# Mutating a minibinder against a bacterial ABM domain-containing protein

The target is an ABM domain-containing protein from bacteria.

Target sequence: MFGRVGIIKHTGDTDEILKILRSKEDLFQSADGLISVTYIKISDSEFLGLSQWETKQDMENAASLVQEIMSNFMDKIAEPPMFKEGEIGYQFKK

Starting binder sequence: SRLTANLYALWLVVQAAKKAKREGDLEELKREIKEITEEYGEYLTEEIKEMFVETAIKVVKKN

The predicted pose of the binder on its target:
């Protein structure tokens, strides 16, 4: 399993951006190998996104989908977006 | 990564569009989009390049 994480700082409203992200569920459903997407509201101006993929290749194949989602609020992004990615070393679900 | 470069390029397009809207200089916007597309072309698909133009237009036309 492979993961990607990013913290997004913006000049908009986190709740409004999360509403946009929730409206894109059909795009997430269409992404082959996507296991999950989690968004954490850190503040009114900052949130974290975490995605999990079956393989690194599946994640890379979905680059245009991620670009399309981000384009809906890129005008509100305060800093160039930066993402980190890696193999998932441990996950526990109760 | 390819995604980080693509998103950075899109962020630059949005900054150029905001500048063009403030200054009323759409010819400069066209030039800047061309430069960004050429600089980042290795990382860009045709679909993503089309999205750059569409996003820039939305930014310029925003109320």
């Amino acid at each position: 399993m492979f993961g990607r994480v990013g913290i997004i700082k913006h000049t908009g409203d986190t709740d409004e951006i999360l509403k946009i992200l929730r409206s894109k569920e059909d795009l997430f459903q269409s992404a082959d190998g996507l296991i999950s997407v989690t968004y954490i509201k850190i503040s009114d101006s900052e949130f974290l996104g975490l995605s999990q993929w079956e393989t690194k290749q599946d994640m890379e194949n979905a680059a245009s989908l991620v670009q399309e989602i981000m384009s809906n609020f890129m005008d509100k992004i305060a800093e160039p977006p930066m993402f980190k990615e890696g193999e998932i070393g441990y996950q526990f679900k109760k | 990564s390819r995604l980080t470069a693509n998103l950075y390029a899109l962020w630059l397009v949005v900054q150029a569009a905001k500048k063009a809207k403030r200054e009323g200089d759409l010819e400069e916007l066209k030039r800047e989009i061309k430069e960004i597309t050429e600089e980042y072309g290795e990382y860009l698909t045709e679909e993503i390049k089309e999205m750059f133009v569409e996003t820039a237009i939305k930014v310029v036309k925003k109320n």

Every complex described here is a computed model, and every outcome is a prediction rather than a measurement.

## Trial 1: M51V

Q: Met51, on the binder's third helix, lies against the target's Gln67, Glu68 and Ser71. What happens when it becomes a shorter, branched valine?

A: Predicted binding is about the same, so the starting design remains the running best. Val51 still meets Gln67 and Glu68 but no longer reaches Ser71, which suggests that this last contact is dispensable.

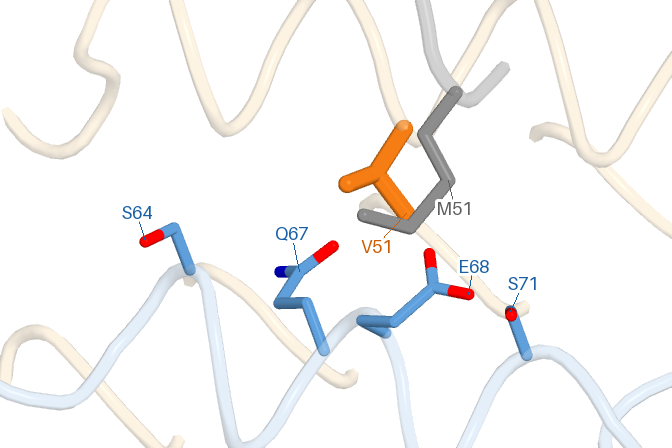
M51V beside target Ser64, Gln67, Glu68 and Ser71, with the old side chain in gray, the new one in orange and target residues in blue. Only one of the repeated predictions is pictured each time, with dashes for its possible hydrogen bonds; the text follows the consensus of the predictions, so the two can differ.

## Trial 2: E47T

Q: Glu47, also on the binder's third helix, only grazes target Ser64. How does an uncharged threonine compare?

A: The prediction is level, and the mutation is set aside. Thr47 makes no lasting contact with the target, but there seems to be little to lose at this fringe position.

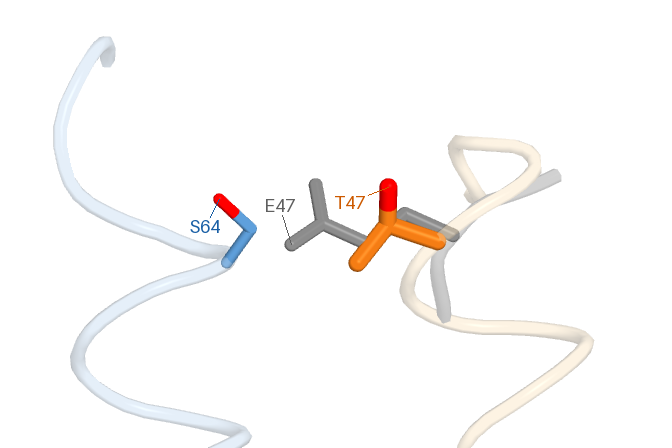
E47T with target Ser64.

## Trial 3: T4D+F52K

Q: Thr4, on the binder's first helix, rests on target Met82, while Phe52, on its third, brushes target Gln67. What follows from making them aspartate and lysine?

A: The pair comes out ahead in the prediction and becomes the running best. Asp4 trades the Met82 contact for a salt bridge with target Arg4, although it sits near the target's similarly charged Glu85. Lys52 lies against Gln67 and hydrogen-bonds to it, which a phenylalanine ring is ill equipped to do. Either new polar interaction could explain the gain, and this trial cannot separate them.

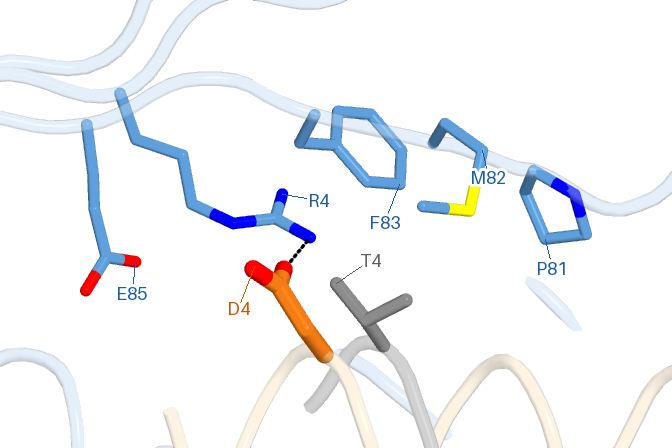
T4D with target Arg4, Pro81, Met82, Phe83 and Glu85.

## Trial 4: I48Q

Q: Ile48, on the binder's third helix, touches target Ala63 and Ser64 and has a backbone hydrogen bond to Gln67. How does glutamine fare here?

A: Predicted binding is stronger, and I48Q joins the running best. Gln48 keeps the backbone bond and adds a hydrogen bond to Ser64, while binder Leu7 comes into contact with Gln67. An amide probably suits the serine's hydroxyl better than a hydrocarbon does.

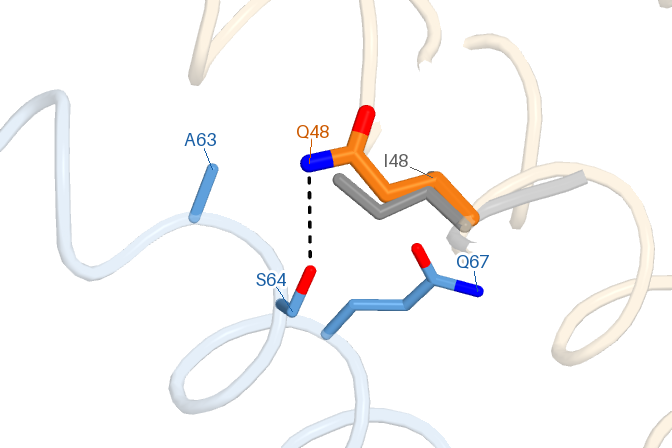
I48Q with target Ala63, Ser64 and Gln67.

## Trial 5: E47R

Q: Binder Glu47 still has only a glancing contact with target Ser64. Does reversing its charge with arginine matter?

A: The prediction hardly moves, and Glu47 stays. Arg47 finds no stable partner on the target. With negative, neutral and positive side chains faring alike, charge here appears unimportant.

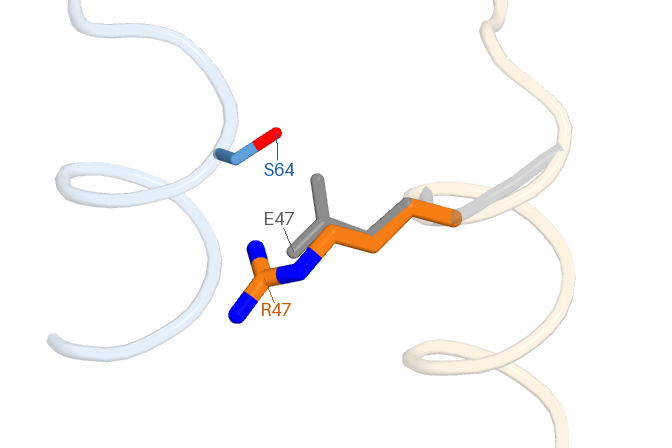
E47R with target Ser64.

## Trial 6: N6S

Q: Asn6, on the binder's first helix, hydrogen-bonds to target Gln67. What does serine, also polar but smaller, do in its place?

A: It comes out far behind in the prediction and is dropped. Ser6 still bonds to Gln67, but binder Leu7 loses touch with that residue and binder Gln48 loses its bond to target Ser64. Perhaps the shorter side chain reaches its partner only by disturbing the surrounding fit.

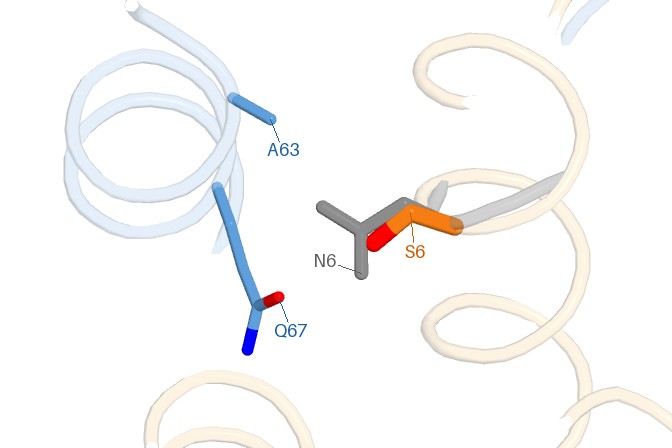
N6S with target Ala63 and Gln67.

## Trial 7: M51F

Q: In the running best, binder Met51 lies across target Ser64, Gln67 and Glu68. What is the effect of a bulkier phenylalanine?

A: Predicted binding is essentially unchanged, so Met51 remains. The ring covers target Gln67, Glu68 and Ser71. Elsewhere in the binder, Asn6 and Gln48 lose hydrogen bonds to Gln67, while Arg2, Leu10 and Lys18 gain contacts. These shifts may cancel, and the position seems to accept hydrophobic side chains of varied shape.

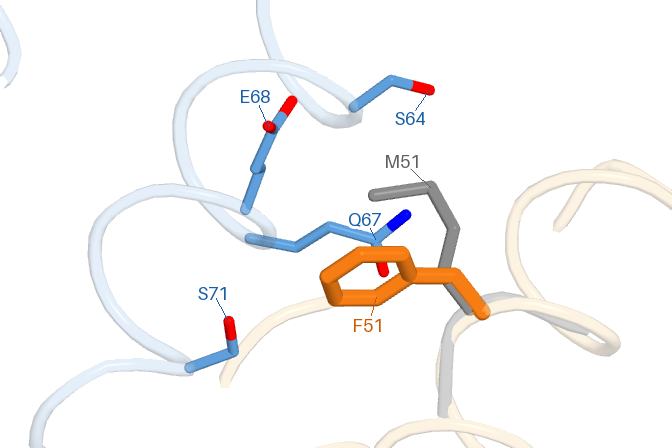
M51F with target Ser64, Gln67, Glu68 and Ser71.

## Trial 8: L3A+L7G

Q: On the binder's first helix, Leu3 touches target Arg4, Met59, Ala63 and Val66 and has a backbone hydrogen bond to Glu60. Binder Leu7 sits against target Val66, Gln67, Met70 and Phe83. What happens with alanine and glycine in their places?

A: Predicted binding is far weaker, and both leucines stay. The variant cannot be placed reliably on the target, so its contacts are unknown. Trimming both side chains probably uncovers a largely hydrophobic patch, and glycine may also loosen the helix. Neither mutation can be blamed alone.

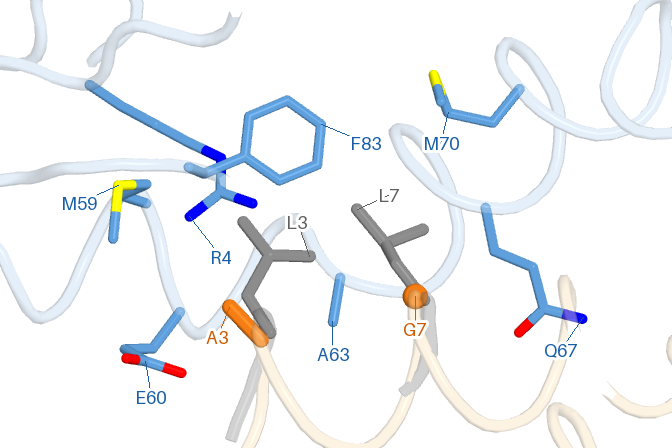
L3A+L7G laid onto the earlier design's pose, with target Arg4, Met59, Glu60, Ala63, Gln67, Met70 and Phe83.

## Trial 9: K52G

Q: Binder Lys52 leans on target Gln67 and hydrogen-bonds to it. How does the design respond to glycine here?

A: It falls far behind in the prediction, and Lys52 is retained. No dependable bound arrangement emerges. Glycine has no side chain to offer Gln67 and favors helices poorly, so both the interface and the third helix may suffer.

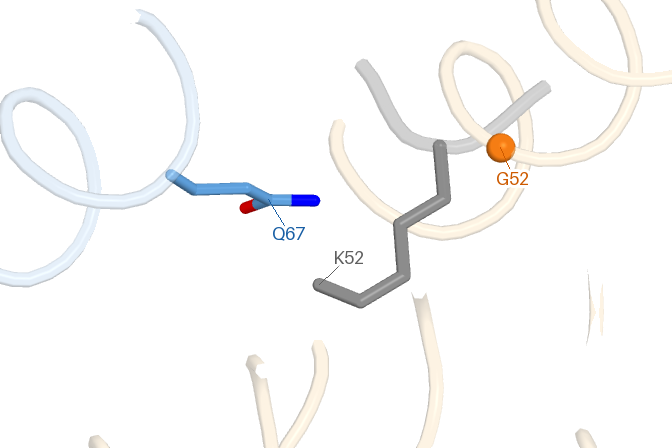
K52G with target Gln67.

## Trial 10: K52I+K62R

Q: Binder Lys52 bonds to target Gln67, and Lys62, in the binder's closing loop, forms a salt bridge with target Asp75 near the positive Lys76. What do isoleucine at 52 and arginine at 62 bring?

A: Predicted binding is weaker, and the running best stands. Ile52 only skims Gln67, and binder Leu3 and Leu7 lose some contacts. Arg62 preserves both the salt bridge and the closeness to Lys76. The missing hydrogen bond at 52 is therefore the likelier cause, though it is not isolated here.

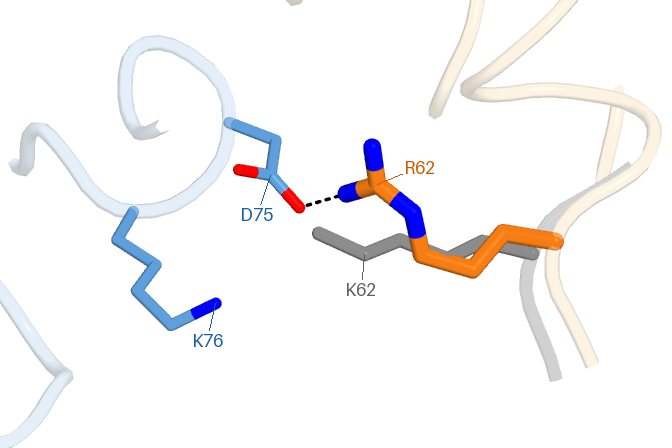
K62R with target Asp75 and Lys76.

## Trial 11: N6S+T37N

Q: Binder Asn6 bonds to target Gln67, whereas Thr37, on the binder's second helix, has no regular contact with the target. How do serine at 6 and asparagine at 37 fare together?

A: They come out far behind in the prediction, and neither is kept. Asn37 stays clear of the interface. Ser6 bonds to Gln67, and binder Leu7 again loses its contact there. The result resembles N6S alone, so the serine is probably enough to explain it.

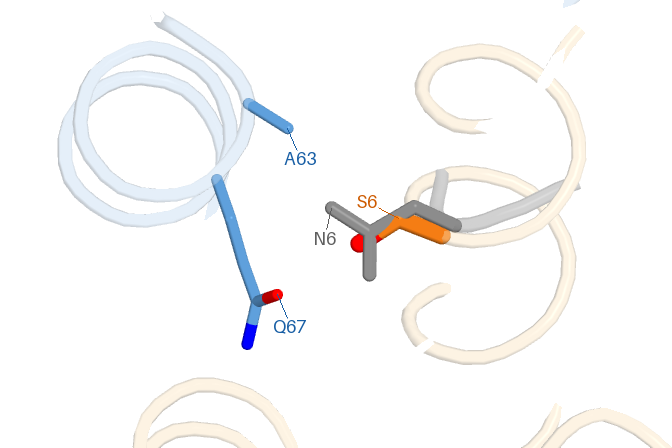
N6S with target Ala63 and Gln67.

## Trial 12: K62P

Q: Binder Lys62 pairs with target Asp75 while lying near target Lys76. What does proline do in this loop?

A: The two designs are about even in the prediction, and Lys62 stays. Pro62 has no persistent target contact, so the salt bridge appears to be worth little overall. Repulsion from Lys76 may offset the lysine's attraction to Asp75.

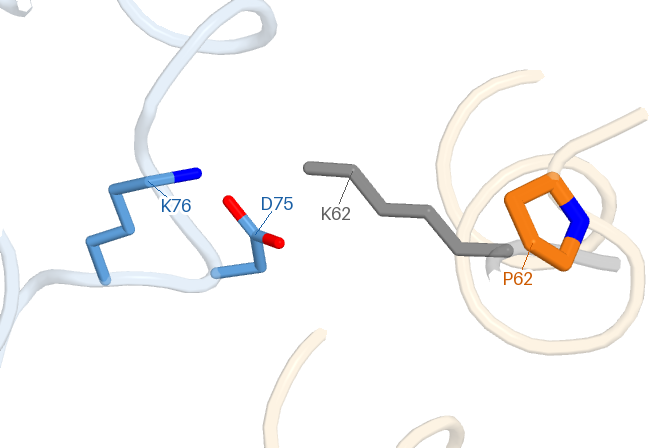
K62P with target Asp75 and Lys76.

## Trial 13: V14I

Q: Val14, on the binder's first helix, sits against target Met74 and Asp75. What comes of isoleucine, one carbon larger?

A: Predicted binding is much weaker, so Val14 remains. Ile14 touches the same residues, but binder Asn6 loses its bond to target Gln67, and binder Leu7 parts from target Gln67 and Phe83. The extra bulk may act as a wedge, shifting the helix enough to disturb contacts two turns away.

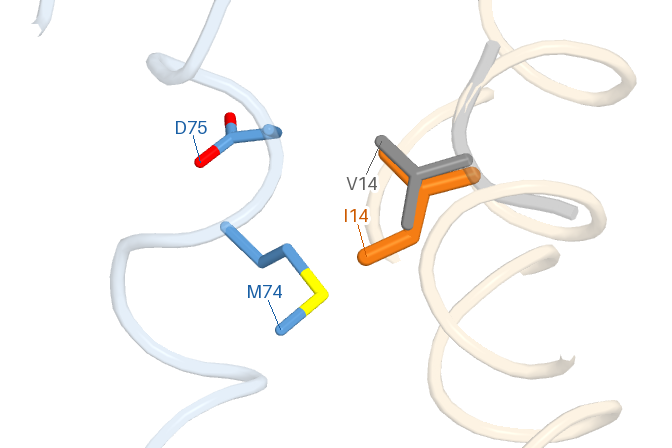
V14I with target Met74 and Asp75.

## Trial 14: M51N

Q: Binder Met51 contacts three polar target residues, Ser64, Gln67 and Glu68. How does a polar asparagine compare?

A: It lands far behind in the prediction and is discarded. Asn51 scarcely reaches Gln67, and binder Asn6 and Leu7 lose their interactions with that residue. Since valine and phenylalanine are both tolerated, this position probably needs nonpolar surface to lay against the carbon portions of the target's side chains.

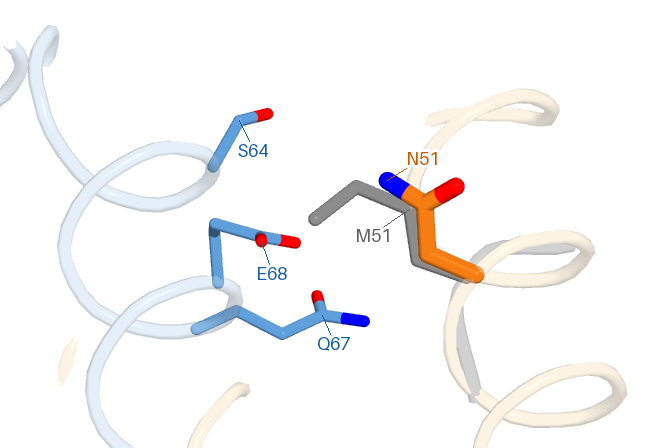
M51N with target Ser64, Gln67 and Glu68.

## Trial 15: R2K+N6A

Q: On the binder's first helix, Arg2 grazes target Glu60 and Asn6 bonds to target Gln67. What happens when they become lysine and alanine?

A: Predicted binding is far weaker, and the running best is unchanged. Lys2 gains a backbone hydrogen bond to Glu60, but Ala6 only brushes Gln67. As with N6S, binder Leu7 loses Gln67 and binder Gln48 loses its bond to target Ser64. That resemblance points to position 6 without excluding an effect of R2K.

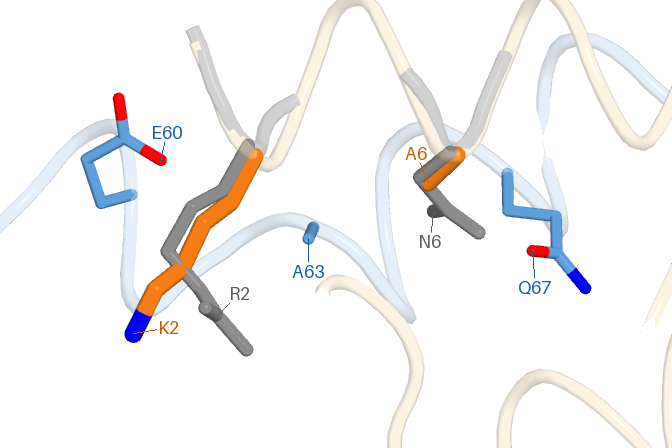
R2K+N6A with target Glu60, Ala63 and Gln67.

## Trial 16: D4T+M51P

Q: Binder Asp4 forms a salt bridge with target Arg4, and binder Met51 covers target Ser64, Gln67 and Glu68. What results from restoring threonine at 4 and placing proline at 51?

A: The variant comes out far behind in the prediction and is not carried forward. Thr4 returns to target Met82, giving up the salt bridge, and Pro51 holds no contact with the target. Binder Ser1 and Leu3 also lose interactions. Proline may distort the third helix, but the cost cannot be divided between the mutations.

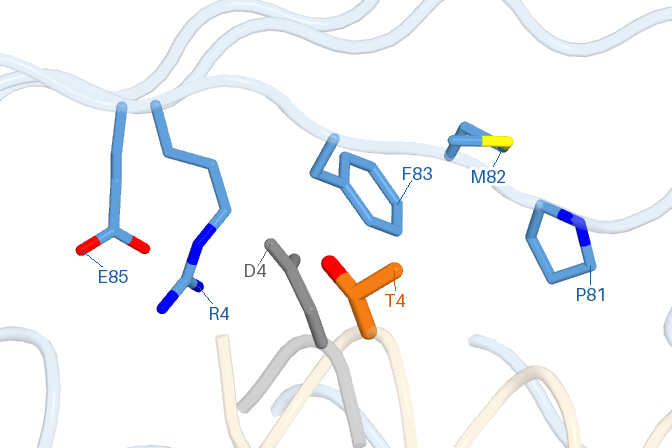
D4T with target Arg4, Pro81, Met82, Phe83 and Glu85.

## Trial 17: R2S

Q: Arg2, at the start of the binder's first helix, makes only faint contact with target Glu60. How does a small, neutral serine fare?

A: It comes out ahead in the prediction and enters the running best. Ser2 also meets Glu60 only faintly, and binder Leu3 loses its backbone bond to that residue, so the contacts do not explain the gain. Serine often stabilizes the beginning of a helix, which is one possible reason.

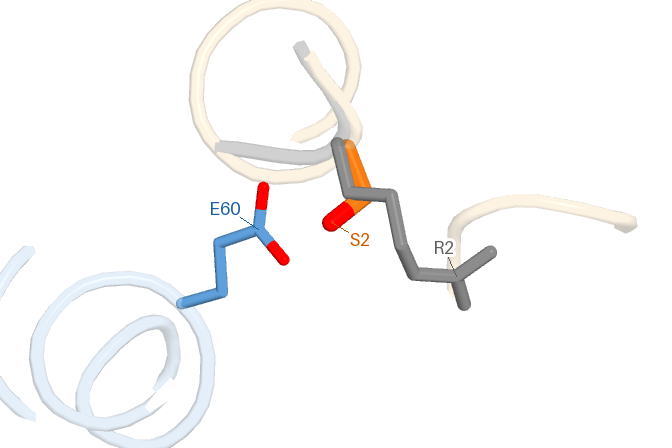
R2S with target Glu60.

## Trial 18: S2N+V59I

Q: Binder Ser2 lightly touches target Glu60, and Val59, on the binder's third helix, just reaches target Asp75. What do asparagine at 2 and isoleucine at 59 change?

A: Predicted binding stays about level, and neither is adopted. Asn2 has no settled target contact, Ile59 rests against Asp75, and binder Trp11 loses its hydrogen bond to the backbone of target Ile77. These effects may be small or may offset each other.

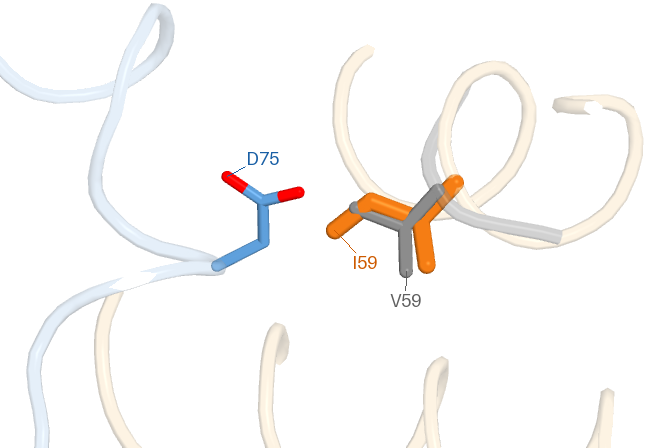
V59I with target Asp75.

## The final design: R2S+T4D+I48Q+F52K

The overall best is the design from trial 17, which also carries the mutations of trials 3 and 4. Its predicted binding is far stronger than that of the starting design, and its interface is modelled with confidence.

Final binder sequence: SSLDANLYALWLVVQAAKKAKREGDLEELKREIKEITEEYGEYLTEEQKEMKVETAIKVVKKN

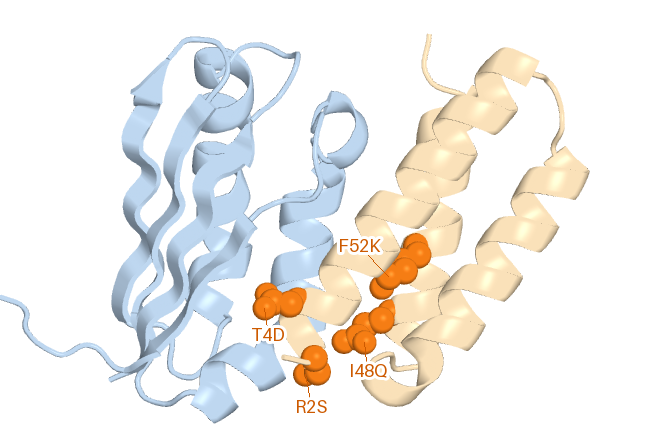
The whole final complex, with the target in pale blue, the binder in pale orange and the side chains that differ from the start as orange spheres.

## What this target wants from a binder

The predictions favor a closely fitted hydrophobic face on the binder's first helix. Leu3 and Leu7 cover the target patch around Met59, Val66, Met70 and Phe83, and position 14 does much better with valine than with isoleucine. Binder Tyr8, Leu10 and Trp11 extend this face over target Met74 and the loop around Pro80, though no trial tests them.

They also favor polar partners with suitable reach: binder Asn6 and Lys52 for target Gln67, and binder Gln48 for target Ser64. Binder Asp4 complements target Arg4, although its benefit is seen only together with Lys52. Binder position 51 suits a hydrophobic side chain, whether methionine, valine or phenylalanine, and position 2 prefers serine to arginine. Positions 47 and 62 tolerate quite different residues.

The predictions disfavor trimming Leu3 and Leu7 together, shortening Asn6, enlarging Val14, and placing asparagine at 51 or glycine at 52. Proline at 51 and isoleucine at 52 are also suspect, though each appears only in a pair. As N6S and V14I show, a mutation can keep its own contacts while others along the helix are lost, so each side chain is best judged by the fit of the whole interface.